Shaping a minibinder against an LHH domain-containing protein

The surface that the binder covered was a long helical stretch of the target, together with a neighbouring helix and nearby loops. Isoleucines, valines and alanines ran along it, interspersed with glutamates and lysines. The target was an LHH domain-containing protein from Komagataeibacter sucrofermentans, and its partner was a helical minibinder of 68 residues.

The target sequence: MVGGAVERAAEGALPITEAVNEEIKAAKESISLIAKEVEPVVKAFKLDKSIVGEIITALASMGEANVYAEEGLKGAKVGEHAALIRSDIDLQQIDPVRHWTNAQRMERGLPPLTKTGELVELHRIGQKPNGPFAELTVDVFGDIAKAGNLFVKATGAVTELADFGKNASAYWRDRINAQTKQN

The starting binder: DDDDDDDLSEKDLKGGLTFKEELEILLEKVKKNLSKKGSPPQVPEKIRELYKFFKDTIDKLPDEDEKQ

Predicted structure:
């Protein structure tokens, strides 16, 4: 009986179509596992489908993501780009030095103040050029005492190239719309 | 004055591979396996299919939380 040789040949030489389909099926199962790891981040930042891909691919580490989550940041679209934005900015709060509201500051491309008077600073997520912004404060990027964790190693220097200033100004002008839409 | 950086050890950073890096590693493995199985013409199409599957899967995660 040649059935033994035929059976072994059949077991060892799957048709090309079947072998390809098995490889793709296994790959999709692995992708689904990766997606399960994404789910906590999606929930923490309340990412919608218009921004989830941009935020997820920009993060350099889970340590970075945890810093943003501890700051209470949420996902939003600012202009044409995703961002992680603060929920504690009061557009009507007045800068006691210039007597402008936060809205007036942002319309001029200036960062708003937090309720305790701190400037909001923009950080490129993952330190990637043209990456999405995260809205942080100096305390988060501060000296060794506050930034001695994983985040300091991941972000390096706070300031970017000169184009950062123009991009930050454009960001703040667009940011007002995102705050009202996220509510 | 010795920063105890064991909390920021290479182990912690290694465990923090980004989701994009995990996907790229997986897809490179698939690309090699498909080429070995004698289907080189199908490789670009199948890789695009897997990227689309990842994107579709990720894009559905927010809807599961926001829909009633």
């Amino acid at each position: 009986m040649v059935g033994g040789a035929v059976e072994r040949a059949a077991e060892g030489a799957l048709p090309i179509t079947e072998a390809v389909n098995e490889e793709i099926k296994a790959a999709k199962e692995s992708i689904s596992l990766i997606a399960k790891e994404v789910e906590p981040v999606v929930k923490a930042f309340k990412l919608d489908k218009s921004i989830v891909g941009e935020i997820i691919t920009a993060l350099a580490s889970m340590g970075e993501a945890n810093v943003y989550a501890e700051e209470g940041l949420k996902g939003a679209k600012v202009g044409e780009h995703a961002a992680l934005i603060r929920s504690d900015i009061d557009l009507q709060q007045i800068d006691p030095v210039r007597h402008w509201t936060n809205a007036q500051r942002m319309e001029r491309g200036l960062p708003p103040l937090t309720k305790t008077g701190e400037l909001v600073e923009l950080h490129r997520i993952g330190q990637k050029p043209n990456g999405p912004f995260a809205e942080l404060t100096v305390d988060v990027f501060g000296d060794i005492a506050k930034a001695g964790n994983l985040f300091v190693k991941a972000t390096g220097a706070v300031t970017e190239l000169a184009d950062f200033g123009k991009n930050a100004s454009a960001y703040w002008r667009d940011r007002i719309n995102a705050q009202t839409k996220q509510n | 004055d010795d920063d105890d950086d064991d909390d920021l050890s290479e182990k912690d950073l290694k465990g923090g591979l980004t989701f994009k890096e995990e996907l790229e590693i997986l897809l490179e493995k698939v690309k090699k396996n498909l080429s070995k199985k004698g289907s080189p013409p199908q490789v670009p199409e199948k890789i695009r299919e897997l990227y689309k599957f990842f994107k579709d899967t990720i894009d559905k995660l927010p809807d599961e939380d926001e829909k009633q």

Every structure, and every verdict on whether binding rose, fell or held, was computed rather than measured. Each mutant carried four replacements in the binder and was compared with the reference, the best design up to that point.

The first mutant changed Leu23 to Val, Leu26 to Ala, Leu61 to Gln and Asp63 to Gly. Leu23 and Leu26 had shared target Ile31, and Leu61 had rested on target Val38, Glu39 and Val42. Against the reference, it lost heavily on predicted binding. No reliable pose emerged, perhaps because three nonpolar contacts were weakened at once.

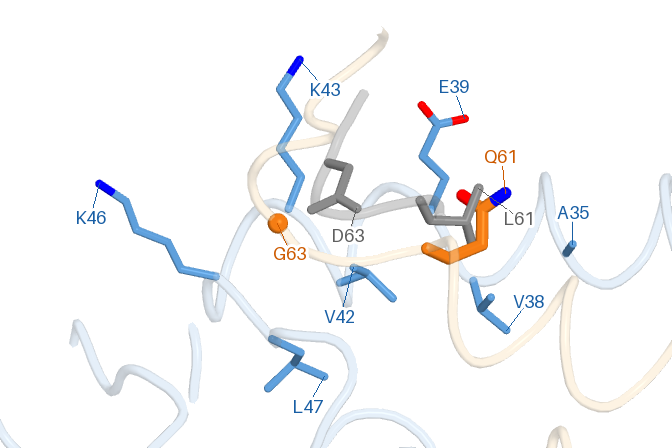
Leu61 to Gln and Asp63 to Gly near target Val38, Glu39 and Val42, with old side chains gray, new ones orange and target residues blue. Throughout, dashed lines are the polar contacts of just the one model drawn; the text follows the consensus of the predictions, so the two can differ.

Next came Leu8 to Pro, Leu26 to Lys, Lys37 to Glu and Lys46 to Leu. On the target, Leu26 had touched Ser30 and Ile31, Lys37 had reached Ala19 and Glu23, and Lys46 had met Ile24. Swapping these in was predicted to leave a much weaker binder. The complex was poorly defined; a helix-breaking proline and an acid facing target Glu23 were both plausible causes.

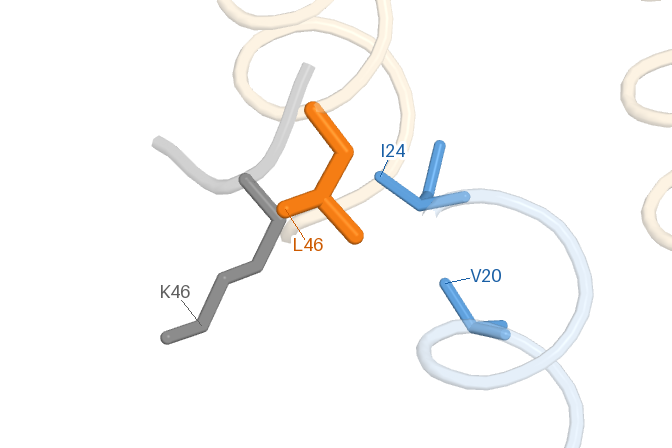
Lys46 to Leu beside target Val20 and Ile24.

The third mutant changed Asp7 to Arg, Leu8 to Ile, Thr18 to Ser and Leu26 to Val. Thr18 had touched target Ala60, and Leu26 target Ser30 and Ile31. With these replacements, modelled binding appeared enhanced. Ser18 kept its partner, while Val26 lay against target Ala27 and Ser30, possibly a better fit for a short, branched side chain. Positions 7 and 8 still made no lasting contact. All four replacements went forward in the new reference.

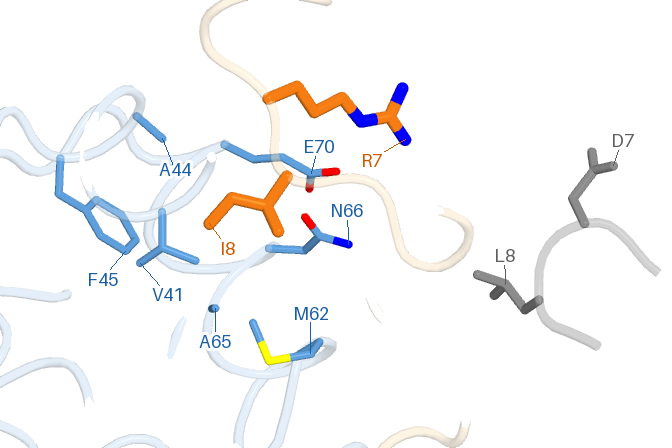
Leu8 to Ile and Asp7 to Arg, with the old binder overlaid on the new pose and target Phe45, Met62 and Glu70 drawn.

Arg7 to His, Gly16 to Gln, Glu22 to Ala and Gln42 to Tyr followed. Binder Glu22 had leaned on target Ile34, near the similarly charged target Glu37. In the prediction, this set seemed strongly unfavorable to binding. The binder could not be placed with confidence, so any relief of repulsion was apparently outweighed.

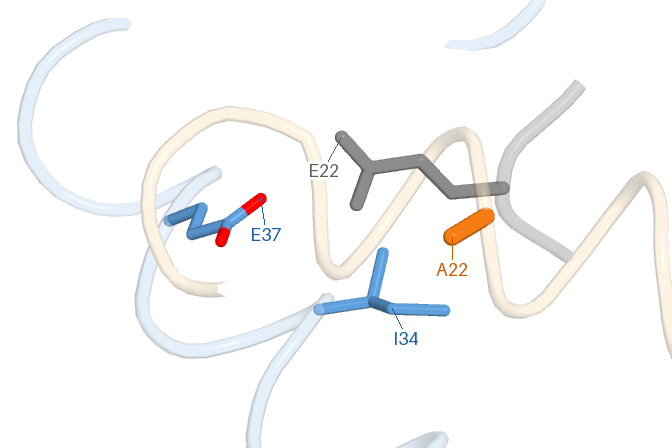
Glu22 to Ala, overlaid on the earlier pose, with target Ile34 and Glu37.

The fifth mutant combined Asp6 to Asn, Leu13 to Lys, Leu34 to Trp and Leu50 to Lys. Leu34 had touched target Val20 and Glu23, while Leu50 had nestled among target Ile24, Ala27, Lys28 and Ile31. The combination was expected to disfavor complex formation severely. It gave no dependable pose, and burying a charge at position 50 was a likely cost.

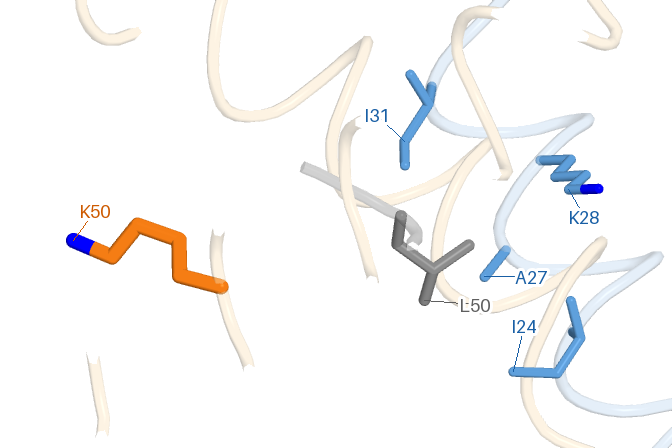
Leu50 to Lys, overlaid on the earlier pose, among target Ile24, Ala27, Lys28 and Ile31.

Then came Asp6 to Trp, Leu17 to Trp, Lys29 to His and Gln68 to His. Lys29 had grazed target Glu23, and the others had no regular partner. This mutant fell far behind the reference in computed binding. Its pose was uncertain, and the old contacts did not explain the loss.

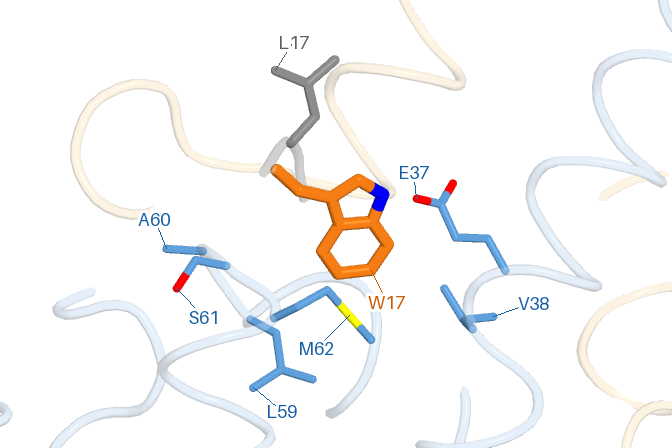
Leu17 to Trp with target Leu59, Ala60, Ser61 and Met62.

The seventh mutant changed Ser18 to Thr, Glu22 to Leu, Ser39 to Glu and Leu50 to Gln. Binder Glu22 had contacted target Ile34, and Leu50 had bridged target Ile24 and Ile31. These swaps were expected to make a far weaker binder. No settled complex was found, suggesting that even an uncharged polar group might suit position 50 poorly.

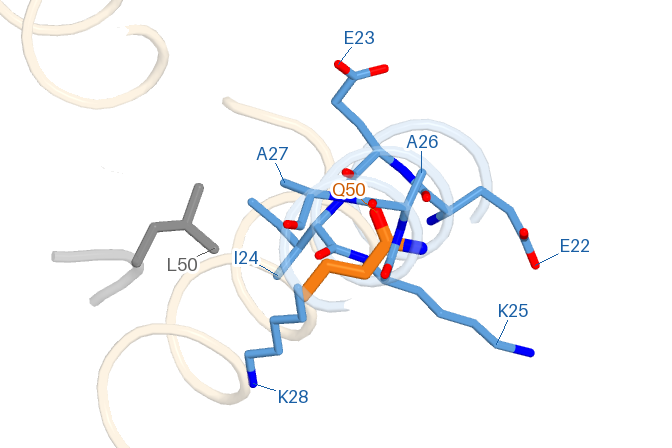
Leu50 to Gln, overlaid on the earlier pose, near target Ile24, Ala27 and Lys28.

The eighth brought Leu17 to Val, Leu34 to Phe, Asp59 to His and Gln68 to Tyr. Leu34 had sat on target Val20 and Glu23, and Asp59 had brushed target Lys49. In their presence, predicted binding appeared diminished. Phe34 additionally reached target Ile24 and His59 leaned on target Lys49, but binder Lys37 left target Ala19. The larger ring may have unsettled its neighbours.

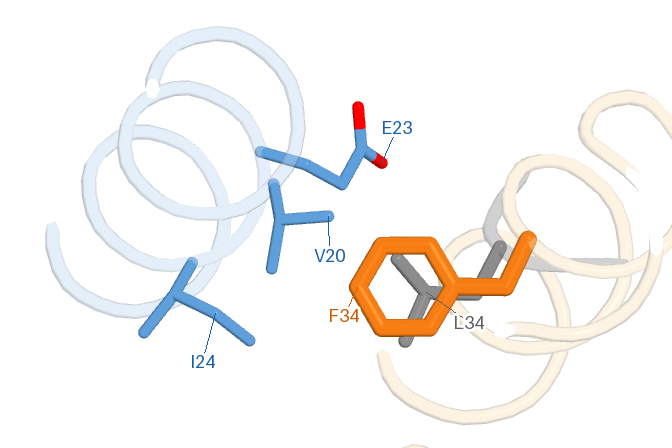
Leu34 to Phe against target Val20, Glu23 and Ile24.

Glu10 to Asp, Leu13 to Phe, Phe54 to Leu and Leu61 to Ala came together next. Phe54 had covered target Ile31, and Leu61 the area around target Val38. By the calculation, they greatly disfavored complex formation. There was no trustworthy pose, possibly because two nonpolar side chains on one helix had shrunk.

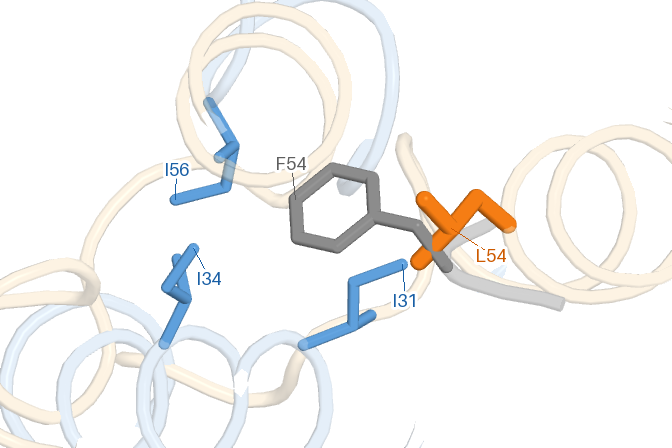
Phe54 to Leu, overlaid on the earlier pose, with target Ile31, Ile34 and Ile56.

The tenth mutant changed Phe19 to Arg, Lys20 to Ala, Lys46 to Gln and Leu50 to Pro. Phe19 had spanned target Glu37, Val38, Val41, Ile56 and Met62, while Lys46 and Leu50 had shared target Ile24. It lost to the reference by a wide margin in predicted binding. Its placement was unresolved; arginine probably suited the largely greasy patch badly, and proline may have disrupted the binder's third helix.

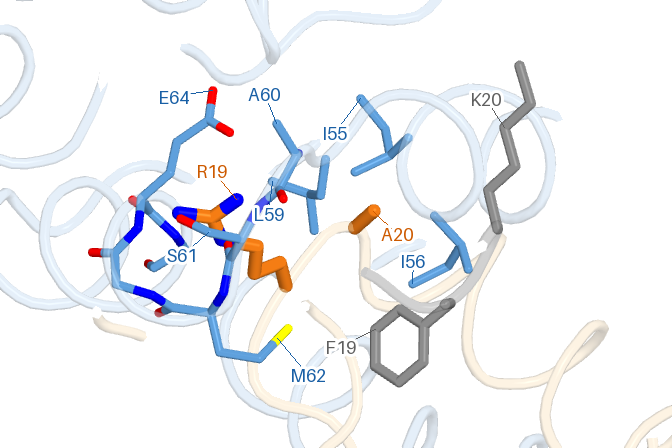
Phe19 to Arg and Lys20 to Ala, overlaid on the earlier pose, near target Ile56, Ala60 and Met62.

The eleventh changed Gly16 to Ala, Glu22 to Lys, Pro62 to Ala and Gln68 to Met. Binder Glu22 had lain by target Ile34 and Glu37, and Pro62 against target Val42, Leu47, Asp48, Lys49 and Val52. Swapping these in was predicted to give a stronger binder. Lys22 stayed on target Ile34 and formed a salt bridge with target Glu37. Ala62 retained only target Asp48 and Val52, and binder Ser18 gained a backbone hydrogen bond to target Ala60. Turning repulsion into attraction was an appealing explanation, though it was never tested alone. This mutant became the reference.

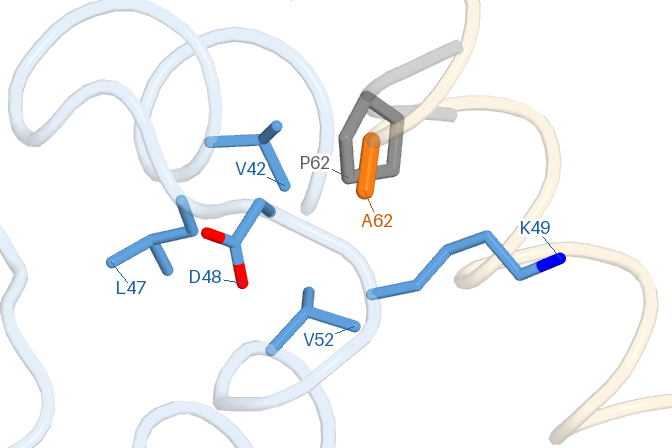
Pro62 to Ala with target Val42, Leu47, Asp48, Lys49 and Val52.

Next were Gly15 to Gln, Val30 to Lys, Lys46 to Met and Ile58 to Thr. The latter three positions had touched target Glu23, Ile24 and Val38, respectively. With them present, computed binding appeared sharply diminished. Lys30 made a salt bridge to target Glu23, but the binder shifted and its Asn33 lost a hydrogen bond to that same glutamate. Thr58 only skimmed target Val38. The new ion pair apparently could not repay those losses.

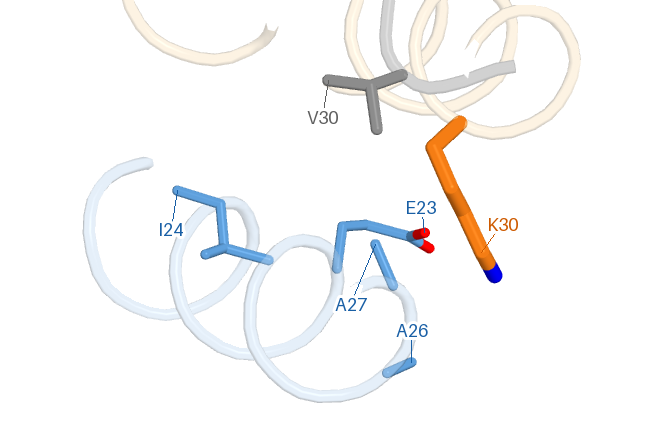
Val30 to Lys beside target Glu23 and Ala27.

The thirteenth mutant carried Leu23 to Met, Lys37 to Glu, Phe54 to Tyr and Leu61 to Ala. Leu23 and Phe54 had met target Ile31, Lys37 target Ala19, and Leu61 target Ala35, Val38 and Glu39. Placed in the reference, the set seemed unfavorable to modelled binding. Met23 and Tyr54 held their contact, but Glu37 merely brushed target Ile16, and Ala61 touched only target Val42. Thinner coverage at both ends of the site may have been responsible.

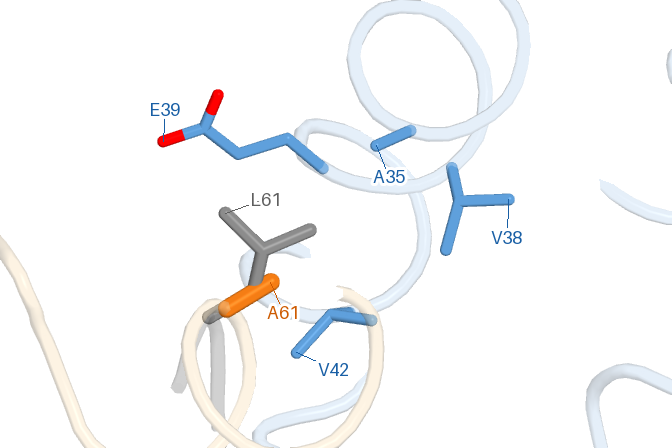
Leu61 to Ala with target Ala35, Val38, Glu39 and Val42.

Then came Lys22 to Glu, Leu50 to Ala, Phe54 to Leu and Met68 to Tyr. Lys22 had paired with target Glu37, and Leu50 and Phe54 had converged on target Ile31. These replacements were predicted to disfavor complex formation strongly. The salt bridge vanished, Ala50 hardly reached the target, and in the shifted pose binder Phe19 lost target Glu37 and Val41. Both charge and lost bulk plausibly contributed.

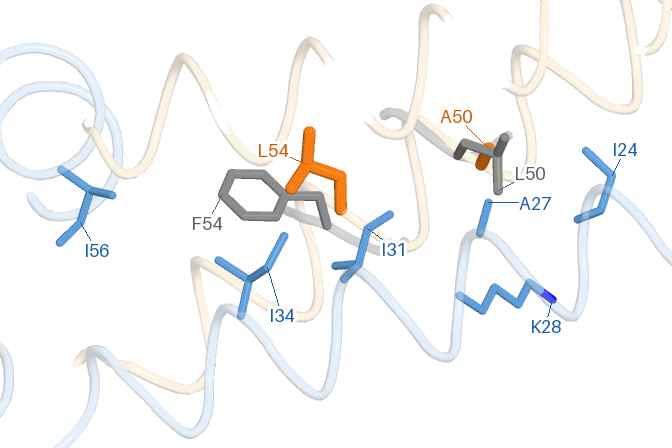
Leu50 to Ala and Phe54 to Leu near target Ile24, Ile31 and Ile34.

The fifteenth changed Phe19 to Leu, Lys20 to Tyr, Ser39 to Ala and Phe53 to His. Phe19 had filled the patch around target Val38, Lys20 had been near target Lys128, and Phe53 had covered target Lys28 and Ile31. Against the reference, predicted binding was far poorer. Tyr20 met target Thr57 and His53 added a hydrogen bond to target Ser32, but Leu19 reached only target Val38 and Ile56. Leucine was probably too small to stand in for the ring.

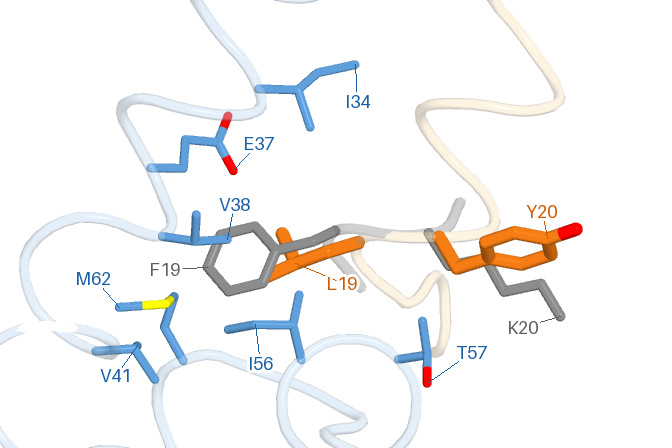
Phe19 to Leu and Lys20 to Tyr with target Val38, Ile56, Thr57 and Met62.

Another mutant combined Lys14 to Arg, Leu17 to Gln, Phe54 to Ser and Ala62 to Met. Phe54 had pressed on target Ile31, and Ala62 on target Asp48 and Val52. The swaps were expected to leave a much weaker binder. Met62 recovered the contacts that proline once made, yet Ser54 scarcely reached target Ile31, and binder Phe19 lost target Glu37, Val41 and Met62. Central packing seemed to matter more than extra contact at the edge.

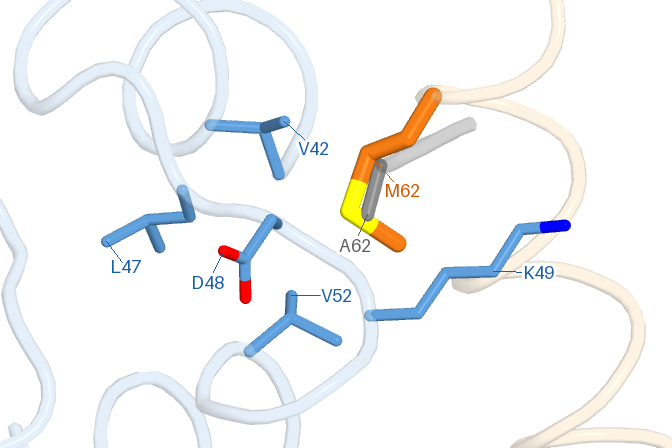
Ala62 to Met with target Val42, Leu47, Asp48, Lys49 and Val52.

The best design overall was the eleventh mutant, which also carried the replacements of the third. It had a confidently modelled interface and was predicted to bind better than the start.

Its sequence: DDDDDDRISEKDLKGALSFKEKLEIVLEKVKKNLSKKGSPPQVPEKIRELYKFFKDTIDKLADEDEKM

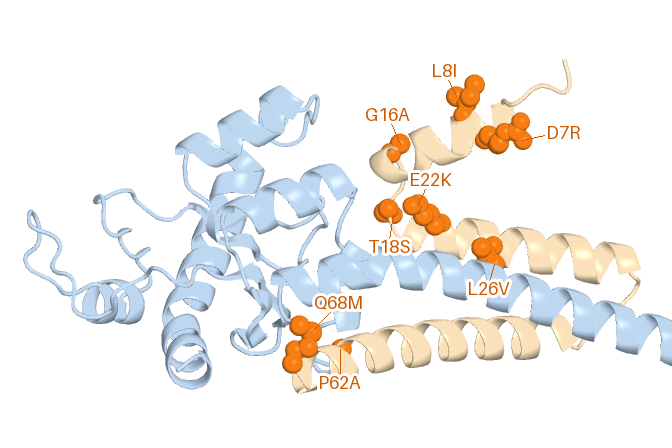
The whole final complex, with the target pale blue, the binder pale orange and side chains that differ from the start as orange spheres.

Because replacements always came in groups, the lessons for single positions remained inferences. The predictions favored a large aromatic ring at binder position 19, against target Val38, Val41, Ile56 and Met62. They favored bulky nonpolar residues at binder positions 23, 50, 53 and 54 around target Ile31, and at 58 and 61 by target Val38, with a compact valine accepted at 26. Around that core they favored binder Lys22 facing target Glu37, Asn33 bonding to target Glu23, and the Ser18 backbone meeting target Ala60. They argued against shrinking the core, putting charge, polar groups or proline into it, or trading its packing for new contacts at the rim.